Redesigning an antibody Fv against a Rhizobium toxin

The target, a Rhizobium toxin or possibly one domain of it: MKRLIFSPKATLDIDQIYDYTEEMWSSEQAESYIFAIRDHCDALIAGTARGRTINGIKPGYLALVSGSHFIVYKDDARTVTIILILHRRMNIGSHL

The starting antibody Fv: VH: QVQLVQSGAEVKKPGESVKVSCKASGYNFAAHEMHWVRQAPGQGLEWMGWILARKDTTQYNEKFKGRVTITADKSTSTAYMELSSLRSEDTAVYYCARRKIVSLYWGQGTTVTVSS VL: DIQMTQSPSSLSASVGDRVTITCKASQNIYYSFAWYQQKPGKAPKLLISSLGLLKSGVPSRFSGSGSGTDFTLTISSLQPEDFATYFCQQTKSYPWTFGQGTKVEIK

Modelled complex:
Amino acid sequence: MKRLIFSPKATLDIDQIYDYTEEMWSSEQAESYIFAIRDHCDALIAGTARGRTINGIKPGYLALVSGSHFIVYKDDARTVTIILILHRRMNIGSHL
Amino acid sequence: QVQLVQSGAEVKKPGESVKVSCKASGYNFAAHEMHWVRQAPGQGLEWMGWILARKDTTQYNEKFKGRVTITADKSTSTAYMELSSLRSEDTAVYYCARRKIVSLYWGQGTTVTVSS
Amino acid sequence: DIQMTQSPSSLSASVGDRVTITCKASQNIYYSFAWYQQKPGKAPKLLISSLGLLKSGVPSRFSGSGSGTDFTLTISSLQPEDFATYFCQQTKSYPWTFGQGTKVEIK
């Protein structure tokens, strides 16, 4: 099974998503939301989920939907690296 | 930079009360849970409860039922923990801790000594 | 209440050793889990948040694994500054509970 690695940017994005969701709704909903993100990441390394290319994303990067966000990642032979987590209404090209 | 600065050490007698303060800075105090955890000398950690100042919502460990009151002042970004009817077994270091995600970020601790 | 059981309660190891500390929850807590380091006279310090994310500024020799009920903290090459007590914590349900701690001593 491949290793799962979170970039520093992805870690910051998770922190910011949690803070926003907690402020808008609750810590319970924020927790559930980030756990869903982690479940999708685990599905990538288990081979039970796969993202797709989307316009404006760097070649070699894939995007998997989790709720209102894209999980942007790179899938290598031995590792899946989570590059960043981007709100779906954002301009992807301006972040990549 | 997030900082949690607690009030100084307290010496109390059995039956008295203690009120420990925790001043927060560097983040949106009212929007995040503030937890209280204590540690008796040479012992493990014991969760006491939390407050969310924005909603004035509290949760307490039932072990402390009726003895602990957790409050917050949004205007000063300060949380308080008051423990009443003190006993010698309440001698401990009392920590405030800010929740982020499912983890805690801790103040420096306040030593409370209860002796006759 | 969810009980958190750490193993071992203490250990002695040499600088450079690989050290593994385990924590078992009495019921499934998913990712609602964290590891803390506490040095004598100091507050606990977060090492690894839930999701296995290493706290910023924590050396890369620290790693966490597991979900559900069985969790591990690994120090890949023990350093003199790693002499401390390590606690696990669950945040799945109230009351929040901690493991009893693992004291790591350097031989």

The site was mostly helical and rich in acidic residues. The heavy chain faced target Asp15, Tyr18, Asp19, Glu22, Glu23 and Glu31. The light chain covered the hydrophobic target residues Phe6, Ile34 and Phe35, along with Arg38, Asp39 and Asp42.

Every structure and outcome here came from computation, with nothing measured. Each mutant was made from, and compared with, the best design up to that point, called the working design. Numbering runs sequentially along each chain.

1. Light-chain Tyr30Arg replaced a CDR-L1 tyrosine that had no stable contact with the target. The calculation favored the mutant, which became the working design. Arginine lay against target Phe35 and formed a salt bridge with Asp39, probably suiting this spot because it combines a long nonpolar stem with a positive tip.

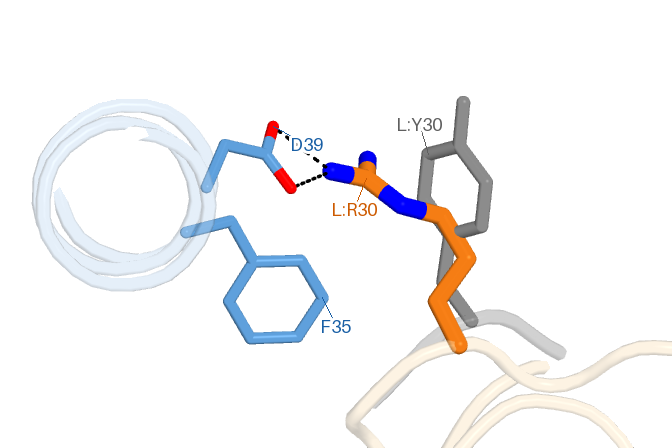
Light-chain Tyr30Arg, with the old side chain in gray, the new one in orange, and target Phe35 and Asp39 in blue. In every panel, a dashed line is a polar contact in that particular model; the text counts only contacts that most of the models share.

2. Light-chain Ile29Leu altered the neighboring residue, also without a lasting target contact. The calculation was indifferent, so isoleucine stayed. Leucine did not engage the target either, as might be expected of an exchange between similar side chains.

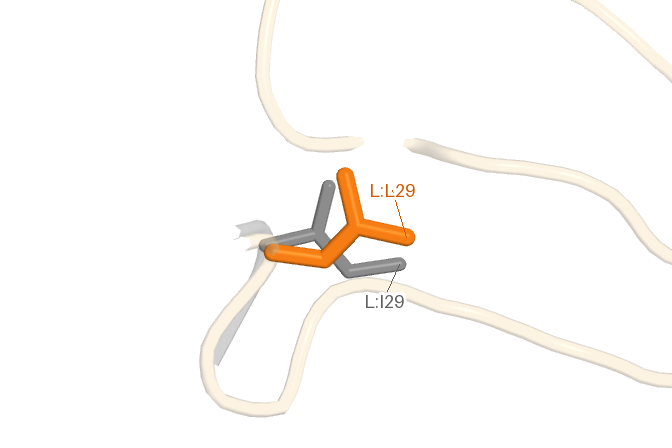
Light-chain Ile29Leu, with no target residue near enough to draw.

3. Heavy-chain Ile101Lys put a charge in CDR-H3, where isoleucine had touched target Asp15, Tyr18 and Ile34. This change was disfavored and dropped. Lysine formed salt bridges with target Asp15 and Asp19, but the antibody shifted, and heavy-chain Ala31 and His32 lost contacts. The new charge pairs apparently did not repay that disturbance.

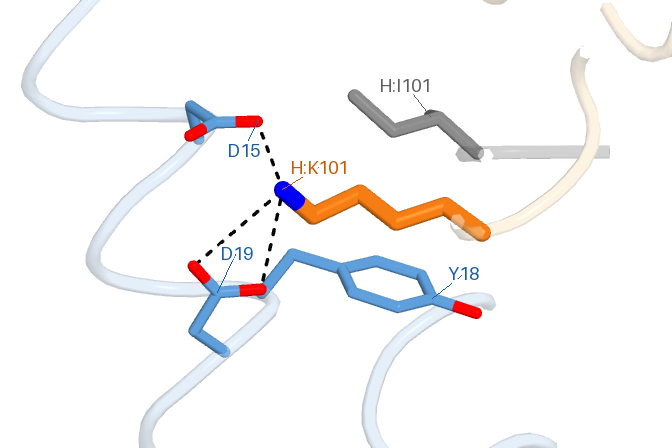
Heavy-chain Ile101Lys near target Asp15, Tyr18 and Asp19, with the old binder laid onto the new pose.

4. Light-chain Ser32Thr/Leu51Tyr changed two loops. Ser32 had hydrogen-bonded to target Glu31, while Leu51, in CDR-L2, had rested on target Ile34, Phe35 and Arg38. The calculation disfavored the pair, and neither was kept. Threonine traded the hydrogen bond for contact with target Phe35, and tyrosine reached target Phe6 and Ile14 but lost leucine's backbone bond to Arg38. Either change could have been responsible.

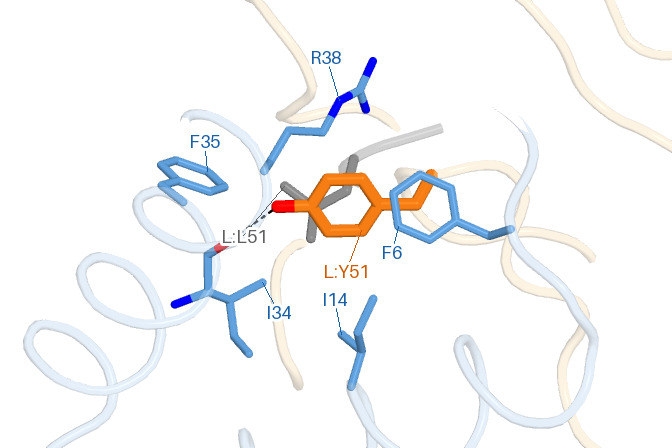
Light-chain Leu51Tyr among target Phe6, Ile14, Ile34, Phe35 and Arg38.

5. Light-chain Leu51Asn placed a polar amide where leucine had met target Ile34, Phe35 and Arg38. It was disfavored, leaving the working design as it was. Asparagine held no steady contact with the target, which suggested that this patch needed leucine's nonpolar surface.

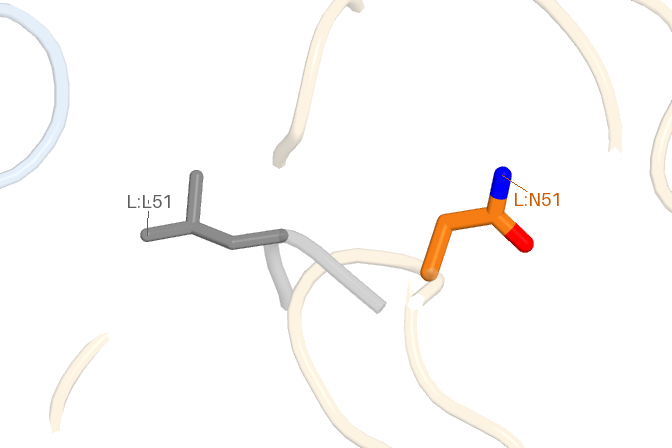
Light-chain Leu51Asn, with the old binder laid onto the new pose and no target residue near enough to draw.

6. Light-chain Arg30Asn/Tyr31Glu replaced both the arginine paired with target Asp39 and a tyrosine that touched target Phe35 and Arg38 and hydrogen-bonded to Asp39 and Asp42. The calculation strongly disfavored this mutant, and it was discarded. The antibody could no longer be placed reliably, so no new contacts could be read. Removing a positive charge and adding a negative one beside the target's aspartates plausibly caused repulsion, though the two effects were not separated.

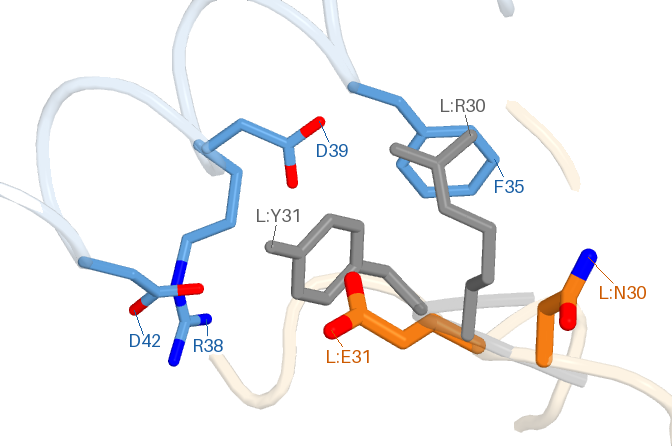
Light-chain Arg30Asn/Tyr31Glu with target Phe35, Arg38, Asp39 and Asp42.

7. Heavy-chain Val102Trp enlarged a CDR-H3 residue that sat against target Tyr18 and Glu31. The change was disfavored, so valine remained. Tryptophan hydrogen-bonded to target Glu31 and reached Ile34 and Phe35, while light-chain Leu51 lost its hold on that hydrophobic pair. The large ring seemed to compete for surface the antibody already covered.

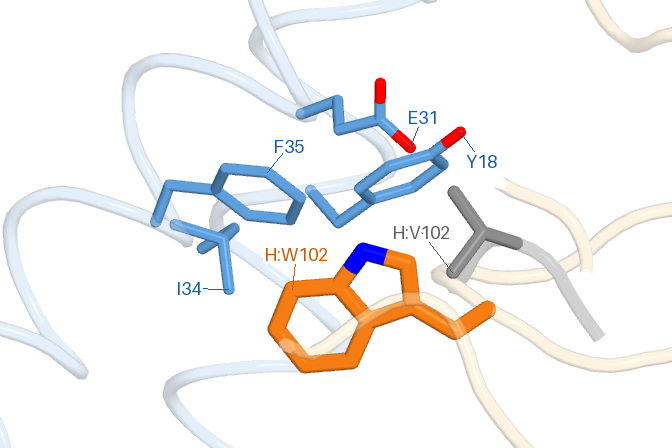
Heavy-chain Val102Trp with target Tyr18, Glu31, Ile34 and Phe35.

8. Light-chain Leu53Phe changed a CDR-L2 leucine lying on target Phe6, Thr11 and Ile14. The calculation disfavored it, and leucine was retained. Phenylalanine touched the same residues, while heavy-chain Arg54 lost a bond to the backbone of target Glu22. The ring may have fitted less well, but the local contacts did not explain the result.

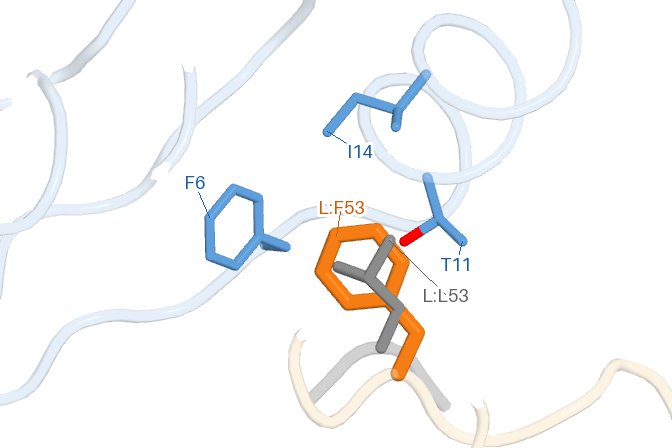
Light-chain Leu53Phe beside target Phe6, Thr11 and Ile14.

9. Heavy-chain Val102Ser/light-chain Phe33Leu replaced the valine against target Tyr18 and Glu31, together with a phenylalanine that had no regular target contact. Favored by the calculation, both changes entered the working design. Serine hydrogen-bonded to target Glu31, and leucine stayed out of the interface. A small hydroxyl group may suit that carboxylate, but neither change was tried alone, so the credit could not be assigned.

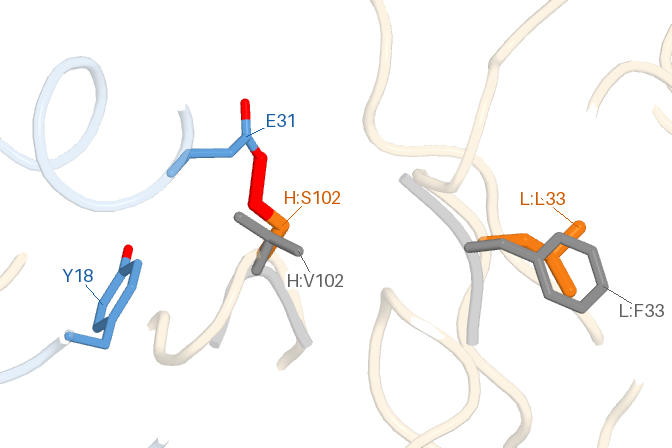
Heavy-chain Val102Ser/light-chain Phe33Leu with target Tyr18 and Glu31.

10. Heavy-chain Ala31Ile/Arg54Gly altered a CDR-H1 alanine touching target Glu23 and a CDR-H2 arginine bonded to the backbone of target Glu22 and Glu23. The pair was disfavored and set aside. Isoleucine touched both glutamates and made a backbone hydrogen bond to target Ser27, whereas glycine held nothing. Losing arginine may have outweighed the gains, although isoleucine could also have contributed.

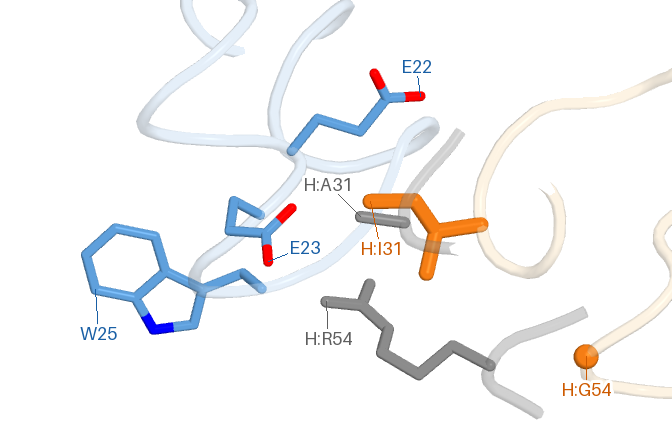
Heavy-chain Ala31Ile/Arg54Gly near target Glu22, Glu23 and Trp25.

11. Light-chain Leu51Lys brought a charge to the position against target Ile34, Phe35 and Arg38. It was strongly disfavored by the calculation and went no further. Lysine gained a salt bridge with target Asp39 but lost Ile34, and heavy-chain contacts were rearranged. A positive charge beside hydrophobic residues and target Arg38 probably cost more than the bridge returned.

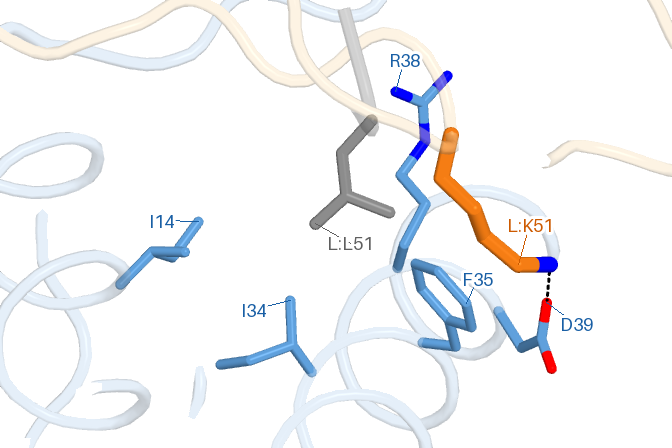
Light-chain Leu51Lys with target Ile14, Ile34, Phe35, Arg38 and Asp39.

12. Heavy-chain Asp56Gly removed a CDR-H2 acid that had no consistent target partner. The mutant was neither favored nor disfavored, and aspartate stayed. Glycine made no contact either, so this charge appeared to matter little despite the acidic site.

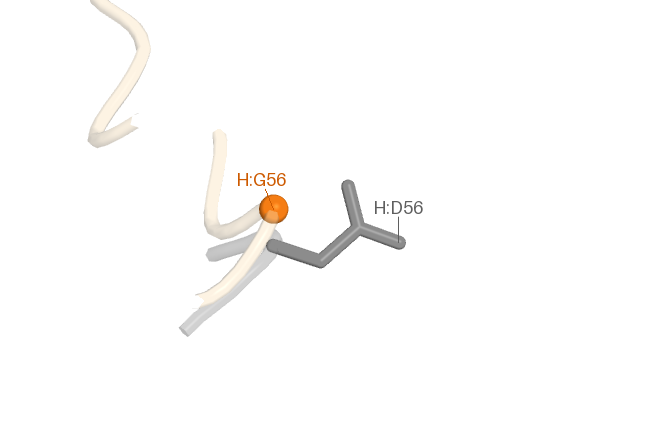
Heavy-chain Asp56Gly, with no target residue within drawing range.

13. Light-chain Tyr31His exchanged the ring that lay across target Phe35, Arg38, Asp39 and Asp42 and hydrogen-bonded to both aspartates. The calculation disfavored histidine, so tyrosine was kept. Histidine still met target Arg38 and bonded to Asp42 but lost Phe35 and Asp39, probably because it was too short to span the patch.

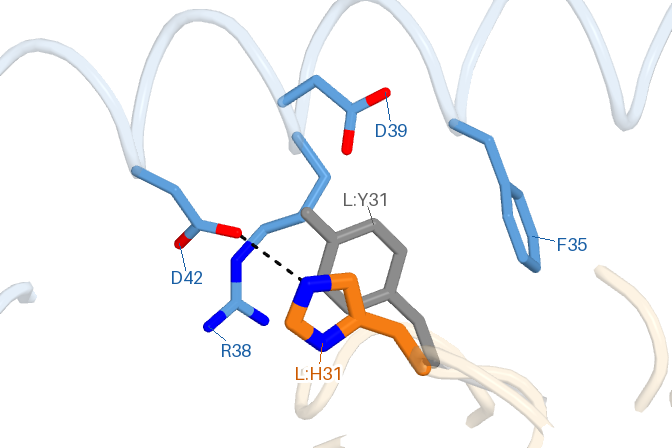
Light-chain Tyr31His against target Phe35, Arg38, Asp39 and Asp42.

14. Light-chain Arg30Tyr/Thr91Ser restored the original tyrosine in place of the arginine paired with target Asp39, and trimmed a CDR-L3 threonine that grazed target Glu31. This combination was disfavored and not adopted. Tyrosine only brushed target Phe35, and serine remained marginal. The lost salt bridge was the likelier cause, given that the first mutant had isolated the opposite change.

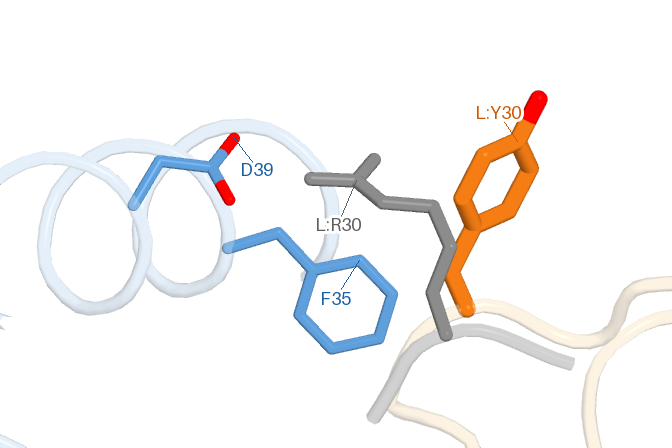
Light-chain Arg30Tyr beside target Phe35 and Asp39.

15. Heavy-chain Ile101Leu reshaped the side chain resting on target Asp15 and Tyr18. The calculation showed no clear preference, and the working design kept isoleucine. Leucine preserved both contacts, suggesting that either branched nonpolar residue could serve.

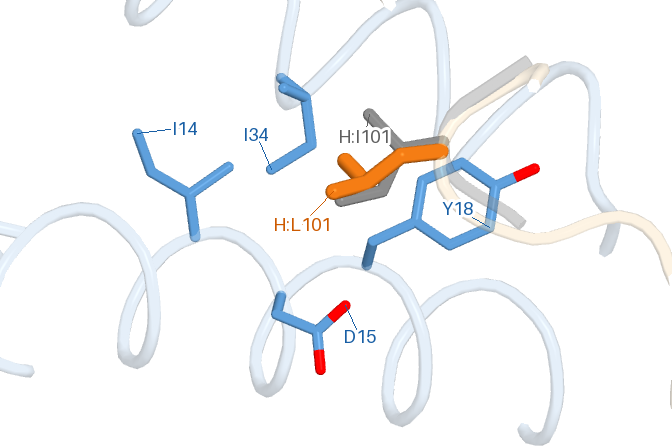
Heavy-chain Ile101Leu with target Ile14, Asp15, Tyr18 and Ile34.

16. Light-chain Lys55Gln neutralized a CDR-L2 lysine with no persistent target contact. The change was favored by the calculation and carried forward. Glutamine did not engage the target either. Elsewhere, heavy-chain His32 settled against target Glu23, and target Tyr18 gained a hydrogen bond from heavy-chain Arg99 while losing contact with heavy-chain Ile101. The benefit was presumably indirect, as the contacts gave no clear explanation.

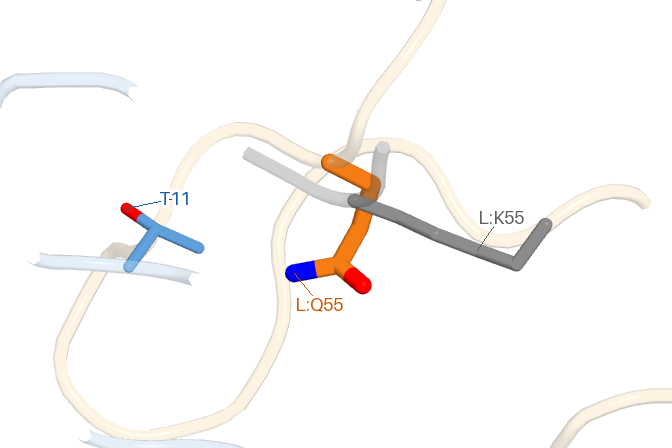
Light-chain Lys55Gln near target Thr11.

The best design combined heavy-chain Val102Ser with light-chain Tyr30Arg/Phe33Leu/Lys55Gln. The calculation strongly favored it over the start, and its interface was predicted with confidence.

Its sequence: VH: QVQLVQSGAEVKKPGESVKVSCKASGYNFAAHEMHWVRQAPGQGLEWMGWILARKDTTQYNEKFKGRVTITADKSTSTAYMELSSLRSEDTAVYYCARRKISSLYWGQGTTVTVSS VL: DIQMTQSPSSLSASVGDRVTITCKASQNIRYSLAWYQQKPGKAPKLLISSLGLLQSGVPSRFSGSGSGTDFTLTISSLQPEDFATYFCQQTKSYPWTFGQGTKVEIK

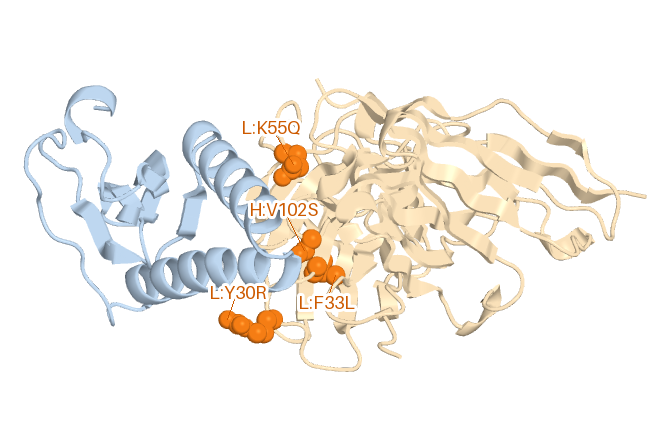
The final complex, with the target in pale blue, the antibody in pale orange, and side chains that differ from the start as orange spheres.

On the light chain, the predictions favored arginine at 30 to pair with target Asp39, and tyrosine at 31 to span target Phe35, Arg38, Asp39 and Asp42. They also favored leucine at 51, against target Ile34 and Phe35, and at 53, against target Phe6 and Ile14. Glutamine was preferred to lysine at light-chain 55, without direct contact.

On the heavy chain, they favored isoleucine or leucine at 101 and a small residue at 102, where serine did best in company with light-chain Leu33. In the final model, heavy-chain His32 and Arg54 held target Glu22 and Glu23, while heavy-chain Arg98, Arg99 and Lys100 supplied positive partners for target Asp19 and Glu31, although none of these was changed alone.

The predictions argued against larger rings at heavy-chain 102 or light-chain 53, polar residues at light-chain 51, and a more negative CDR-L1 beside the target's aspartates. Nor did the acidic site welcome positive charge everywhere: lysine at heavy-chain 101 or light-chain 51 was disfavored despite forming salt bridges. Added charge was favored where it reached a target acid without sacrificing an existing hydrophobic contact.